# Designing a minibinder against a DUF3291 domain-containing protein

The site on this DUF3291 domain-containing protein from Actinomycetes mixes greasy leucines and methionines with charged arginines, across strands, helices and loops. A binder has to cover nonpolar surface without stranding charges or backbone groups away from water. All structures and changes in binding described here came from computation, not experiment.

Target sequence: MLRTGWQAGPASGGPVLVAVTDFHATRRRDLLAVARAGRSLANAWPSMPGAVGMWLWTMPLAGRSGSVSVWTSEDALKSFVRRPPHTQIVRRFANAGTLHTHRWWMPEFDRDQAWRTSREHLVPKK

Starting binder, 63 residues: LEEELAEAVAQLSPEELRAFVDFLNEFDPVPLNPEASAEEQRDEMLAQDTALAIIIRAYYRSQ

Predicted starting complex, target first:
Amino acid sequence: MLRTGWQAGPASGGPVLVAVTDFHATRRRDLLAVARAGRSLANAWPSMPGAVGMWLWTMPLAGRSGSVSVWTSEDALKSFVRRPPHTQIVRRFANAGTLHTHRWWMPEFDRDQAWRTSREHLVPKK
Amino acid sequence: LEEELAEAVAQLSPEELRAFVDFLNEFDPVPLNPEASAEEQRDEMLAQDTALAIIIRAYYRSQ
């Protein structure tokens, strides 16, 4: 697994919602295109309403790529998911693989714990 | 698995290949999980090393 550095958003504090996305590409070439599209979305993170921050991750040999994003509310996450850049990506890659999602609440944000728990959802212990 | 990734990379135009290499330079290997079995840690290390070798070859091609 490869991962970016933390991409900070404008929001902080309190309970947070952690969202994990895990795209399983049918073809490796589509994984490259999906990962680049996800990176382009991350450019908006400094001004993303209700976003605390995010990482992108990729597993090129497994054909998997996705994100871990942290939000101050469910409404903030829903608003992001409904934005045209995000809906355009979903539409573009609708037939290129399957998307798996996980989300959970942290009572108090801890960046290292948010990553560790998200990694356990992505790569369960054998 | 590495053949499929190498084939996908080989199909990129020179401009696409450079953009791919620049994109992957933003990514680092995740630390190995110290609570995982020795086999799981070895498999993760091999997966990281193989992916990086393909990226390094793509980087030389983009020069």

The starting design had three helices and a short strand, and served as the first baseline. Each candidate was built on the baseline of the moment and compared with it.

## F23E+F27K+P31T+T50M

These swaps were predicted to destabilize the complex severely, and no reliable binding arrangement emerged. Binder F23 had rested against target A35, R36 and R39, while F27 sat among target L2, R3, T4, L56, W57 and T58. Binder P31 had made a backbone hydrogen bond to target R119, and T50 had touched target L61. Trading aromatic rings for charges plausibly cost nonpolar burial, but no swap was isolated.

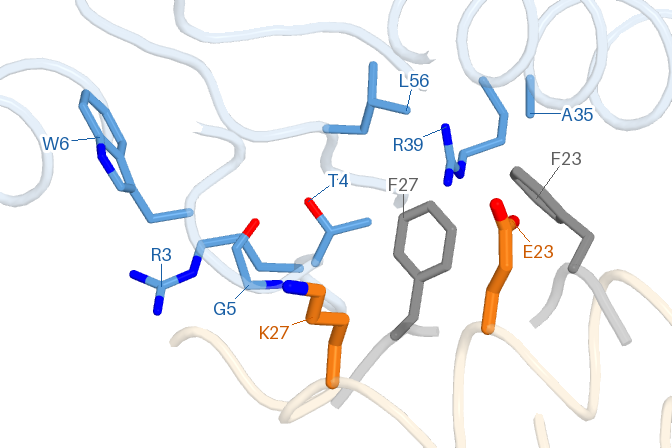
F27K and F23E laid onto the baseline pose, with old side chains in gray, new ones in orange and target residues, including R3, A35, R39 and L56, in blue. Dashes in these pictures mark polar contacts in a single prediction; the discussion ignores those that don't recur across predictions.

## L1W+L5F+F27W+A47W

Strong destabilization was predicted for this candidate, which could not be placed with confidence. Binder L5 had lain against target P60 and L61, and binder L1 and A47 had grazed target L61. Tryptophan kept position 27 aromatic but demanded more room. Crowding was a plausible cause, although any of the enlarged side chains could have been responsible.

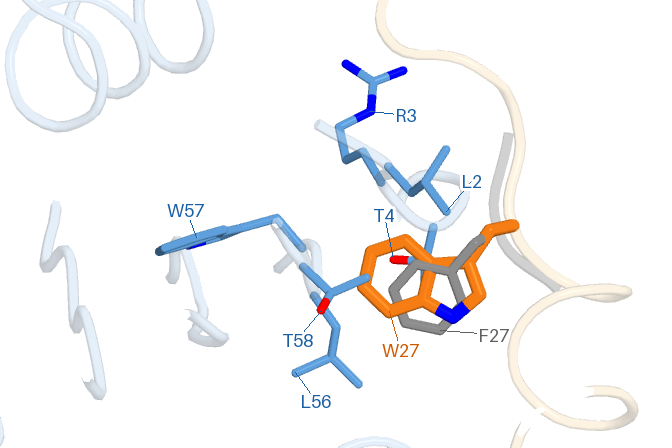
F27W among target L2, R3, T4, L56, W57 and T58.

## D28V

D28V left predicted stability essentially unchanged and was not kept. Valine preserved this strand position's backbone hydrogen bond with target R3, as expected for a bond that uses no side-chain atoms. Binder V30 and L32 gained contacts, while the salt bridge from binder E35 to target K125 disappeared.

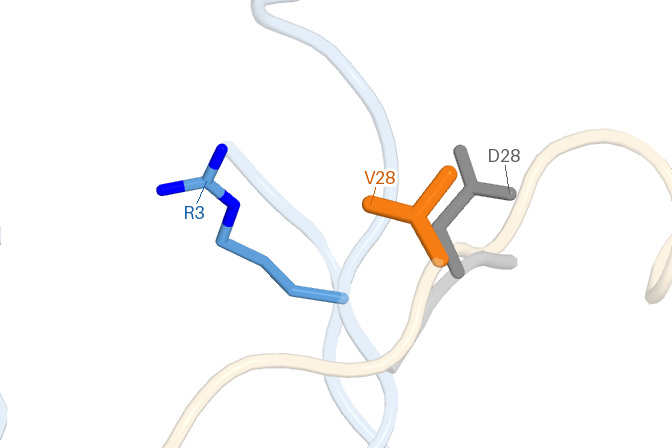
D28V beside target R3.

## E40W

Putting tryptophan at position 40 had no clear effect on predicted stability, so the baseline stood. The helix 3 glutamate had only brushed target K126. The new ring met target V123, and binder V30 reached target L2 and W115. Apparently, extra contact at this edge was worth little.

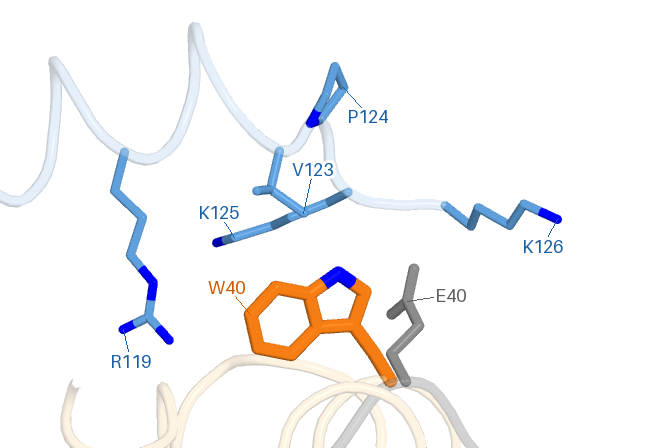
E40W near target V123, K125 and K126.

## V9T

V9T was predicted to destabilize the complex, leaving its geometry uncertain. The helix 1 valine had made only glancing contact with target L32. Threonine is similar in size but more polar, so it may have disturbed a nonpolar region of the binder. The contacts alone did not explain the loss.

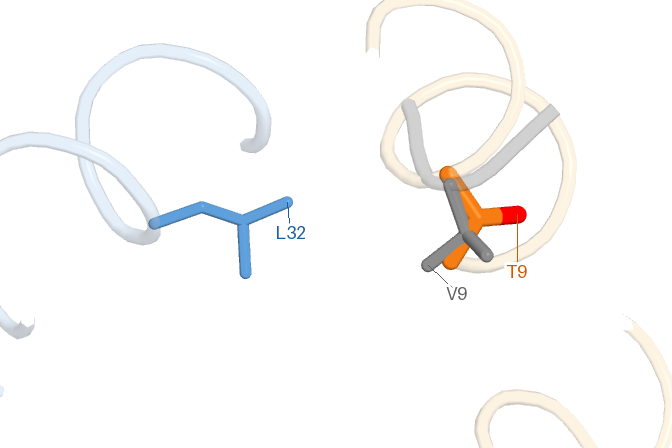
V9T laid onto the baseline pose near target L32.

## N25R+D28V+P29Y+Y59H

Together, these swaps were predicted to stabilize the complex, and the candidate became the baseline. Binder positions 25 and 59 had no lasting target contact before or after. V28 kept the backbone bond to target R3, and Y29 only skimmed target M1 and L2, where proline had sat against L2.

Elsewhere, binder F23 gained target L56, and V30 gained target R3 and W115, although the bridge to target K125 was lost. D28V alone had been neutral, so the benefit probably involved the other swaps, none of which could be credited individually.

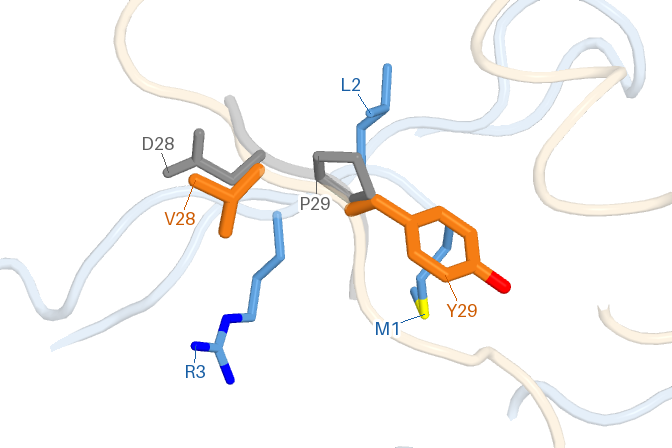
D28V and P29Y alongside target M1, L2 and R3.

## L1V+V9E+A47L+L52F

The prediction for this set was a less stable complex, and it was dropped. In helix 3, L47 engaged target L61 more fully than alanine had, and F52 added target P60 to the leucine's contact with target L2. However, binder positions 1 and 9 no longer held the target. The pose shifted, breaking binder E4's salt bridge with target R28 and L5's contact with target L61. Losses along helix 1 may have outweighed the gains.

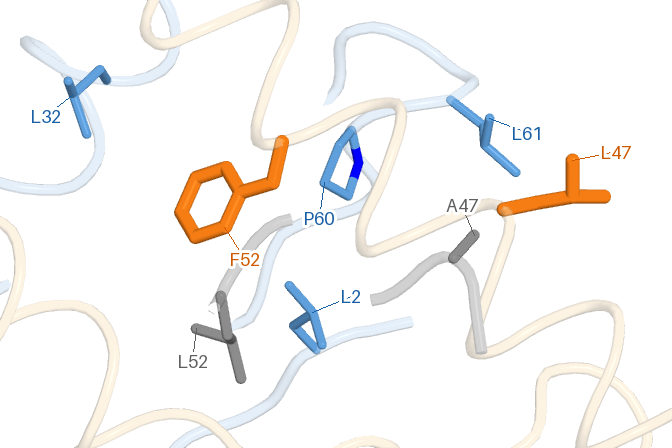
L52F and A47L near target L2, P60 and L61, with the old binder laid onto the new pose.

## D49K

D49K was predicted to stabilize the complex and was carried into the baseline. Neither side chain at this helix 3 position made steady contact with the target, and the only change was that binder V30 left target W115. The contacts therefore offered no explanation. Reversing the charge may have eased repulsion within the acidic binder.

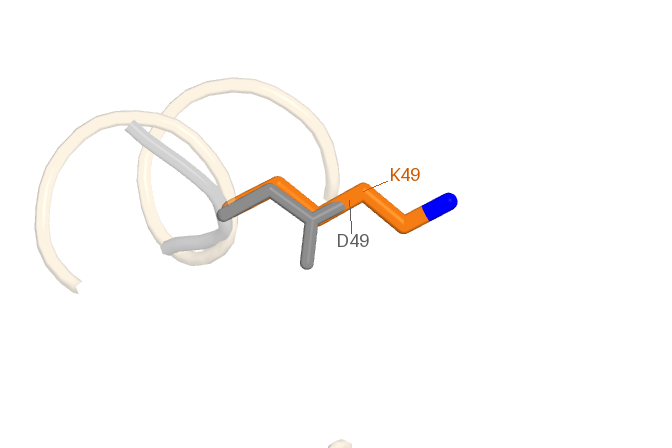
D49K, with no target residue close enough to be drawn.

## L32M

Methionine at binder position 32 was predicted to destabilize the complex. It touched the same target residues as the loop leucine had (M1, M59, L122 and V123), but binder Q48 lost contact with target M59. Leucine's compact, branched shape may have fitted better than a longer, more flexible chain.

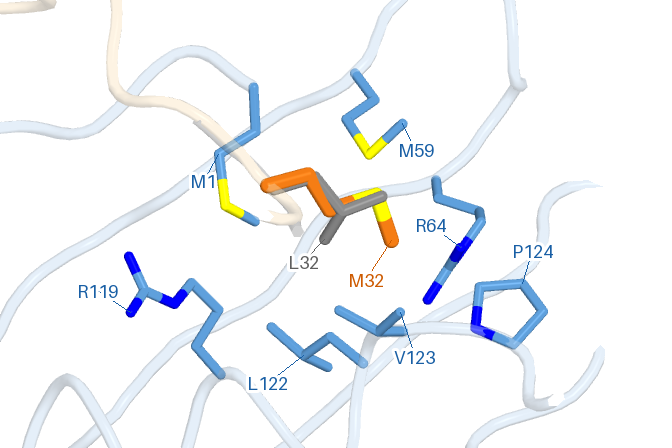
L32M among target M1, M59, L122 and V123.

## Y29D

With Y29D, the complex was predicted to be greatly destabilized, and no dependable pose was found. The tyrosine had made only light contact with target M1 and L2, too little to account for such a drop. Since proline had also been accommodated here, the likelier problem was a negative charge beside those nonpolar target residues.

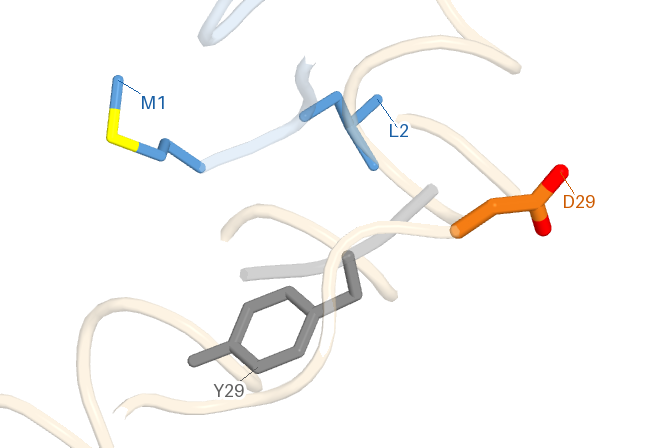
Y29D laid onto the baseline pose beside target M1 and L2.

## F20P

This helix 2 swap was predicted to destabilize the complex. Binder F20 had leaned on target L32, whereas proline made no lasting contact. Binder F23 picked up target L32 and R36, but helix 1 lost contacts with target R28 and P60. Proline removed both a large ring and a backbone hydrogen-bond donor, so it probably disturbed the helix as well as the interface.

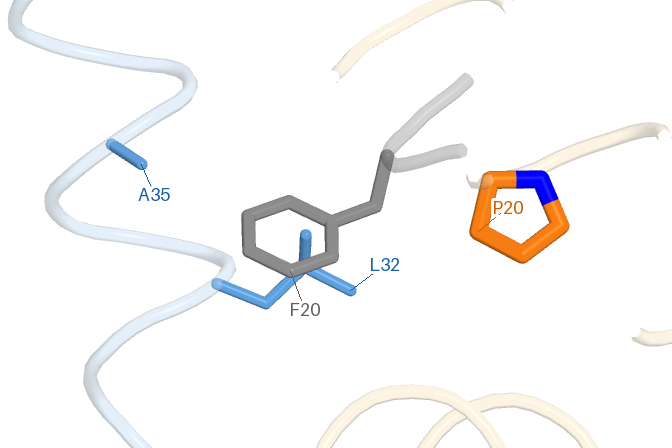
F20P near target L32 and A35.

## L32W

A large destabilization was predicted when tryptophan replaced binder L32. The ring kept target M1, M59 and L122 and reached R119 and P124, but lost V123. Meanwhile, binder Q48, T50 and A51 came away from target M59, L61 and P60, respectively. The bulk may have pried helix 3 loose, which would fit the milder loss seen with methionine.

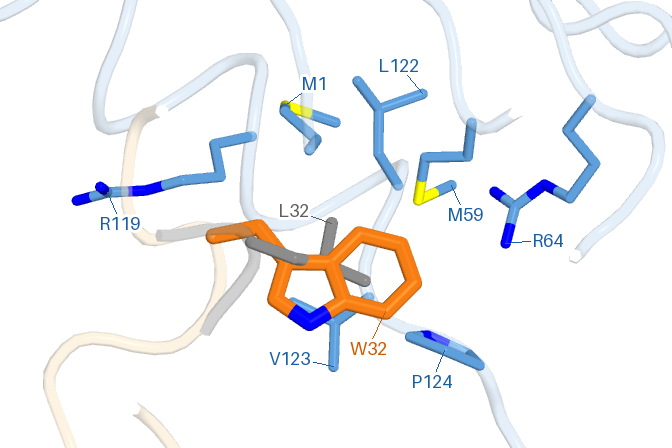
L32W among target M1, M59, R119, L122, V123 and P124.

## A8D

A8D was predicted to make the complex less stable. The helix 1 alanine had nestled against target R28 and R29. Aspartate retained only R28 and formed no salt bridge, while binder E2 and L5 lost target L61 and P60, respectively. Despite the nearby positive charges, this spot seemed better suited to a small, neutral side chain.

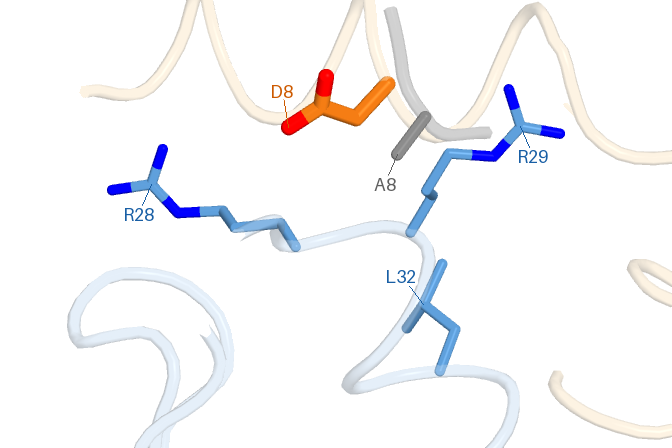
A8D beside target R28, R29 and L32.

## E44I

E44I was predicted to stabilize the complex substantially, giving a new baseline. The helix 3 glutamate had hydrogen-bonded to the backbone of target M1, while isoleucine made no steady target contact. The pose shifted: binder F23 gained target L32 and T58, and binder Q48 formed a hydrogen bond to the backbone of target L61. Helix 1 gave up contacts with target R28, P60 and L61.

The benefit thus appeared indirect. The glutamate may have cost more to pull out of water than its bond repaid, or it may have held the binder in a poorer orientation.

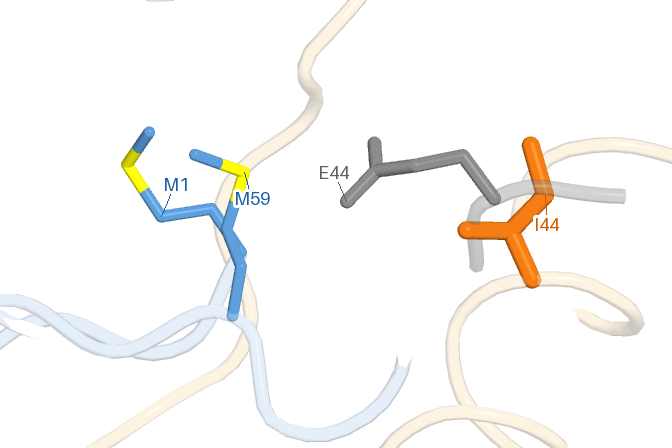
E44I near target M1 and M59.

## Q48Y

Tyrosine at position 48 was predicted to destabilize the complex sharply, and the binder had no trustworthy placement. Binder Q48 had both lain against target L61 and hydrogen-bonded to its backbone. A rigid ring, with its hydroxyl farther out, probably could not reproduce the amide's geometry in that space.

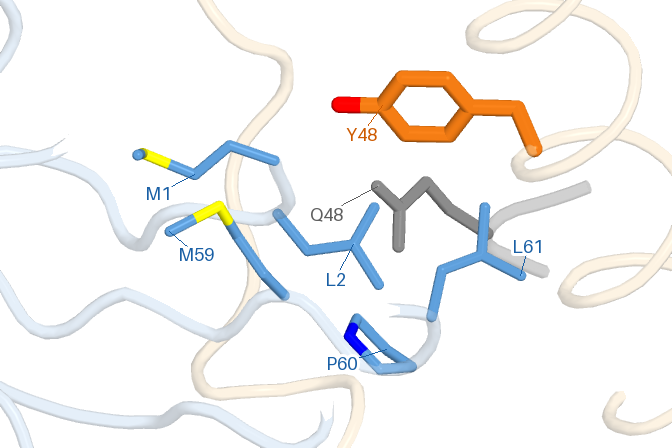
Q48Y laid onto the baseline pose near target M59, P60 and L61.

## P34Y

For P34Y, the calculation indicated heavy destabilization and gave no convincing pose. The binder's proline had rested against target R119. Although tyrosine can stack with arginine, it is much larger and lacks proline's backbone constraint, so the loop may have lost the shape it needed.

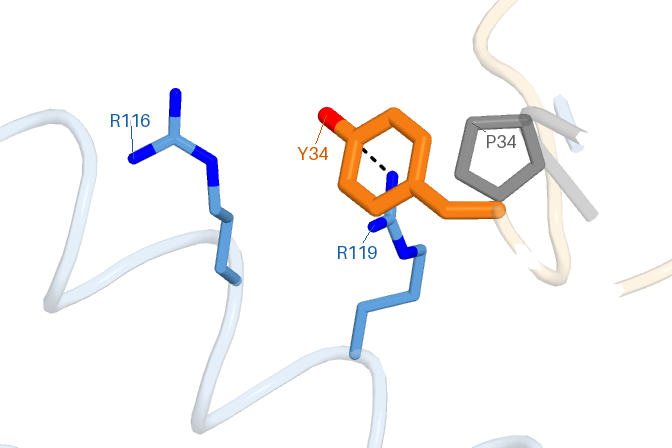
P34Y near target R116 and R119.

## F27S

Shrinking binder F27 to serine was predicted to destabilize the complex greatly, with the pose left unresolved. The phenylalanine had filled the space bounded by target L2, R3, T4, L56, W57 and T58, which a small polar side chain would likely leave empty. Unlike the earlier candidates containing F27K or F27W, this one tied the loss to position 27 alone.

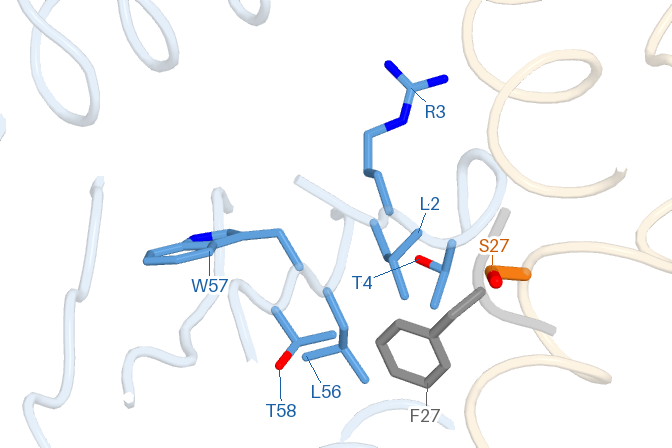
F27S among target L2, R3, T4, L56, W57 and T58.

## I56L

I56L was predicted to be strongly destabilizing, and no well-defined complex was obtained. The helix 3 isoleucine had sat against target L32. Leucine has the same atoms but branches farther from the backbone, which may have upset a close fit there or within the binder. That contact did not readily explain so large an effect.

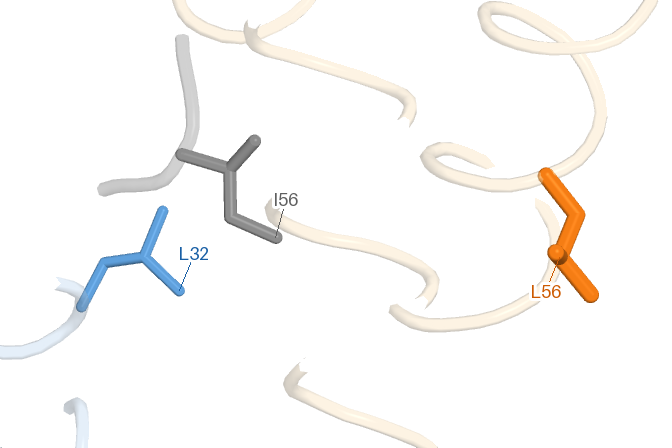
I56L laid onto the baseline pose beside target L32.

## N25R+D28V+P29Y+E44I+D49K+Y59H

The best design overall was the baseline established by E44I. Its complex was predicted to be far more stable than the starting one, with a confidently modelled interface.

Final binder: LEEELAEAVAQLSPEELRAFVDFLREFVYVPLNPEASAEEQRDIMLAQKTALAIIIRAHYRSQ

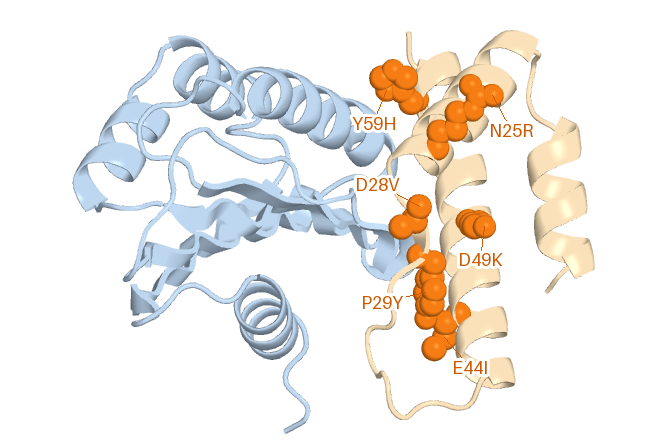
The whole final complex, with the target in pale blue, the binder in pale orange and side chains that differ from the start as orange spheres.

## What this target wants from a binder

The predictions favored phenylalanine at binder position 27, seated between the target's N-terminal segment and its L56–T58 strand. Next to it, binder V28 and V30 paired through their backbones with target R3 and M1. The following loop did best with leucine at 32, against target M1 and M59, and proline at 34, against target R119.

In helix 3, the predictions favored glutamine at 48 for the backbone bond to target L61, and isoleucine at 56 against target L32. Binder F23, A51, L52 and I55 supplied further nonpolar contact around target L32 and P60. Binder E26 and E35 formed salt bridges with target R39 and K125, though neither was tested by a swap. Isoleucine at 44 and lysine at 49 were preferred to the original acids without steadily touching the target.

The predictions argued against aspartate at binder positions 8 and 29, threonine at 9, proline at 20, serine at 27 and bulky aromatics at 32, 34 and 48. Even conservative swaps at 32 and 56 were disfavored, suggesting that side-chain shape mattered as much as hydrophobicity.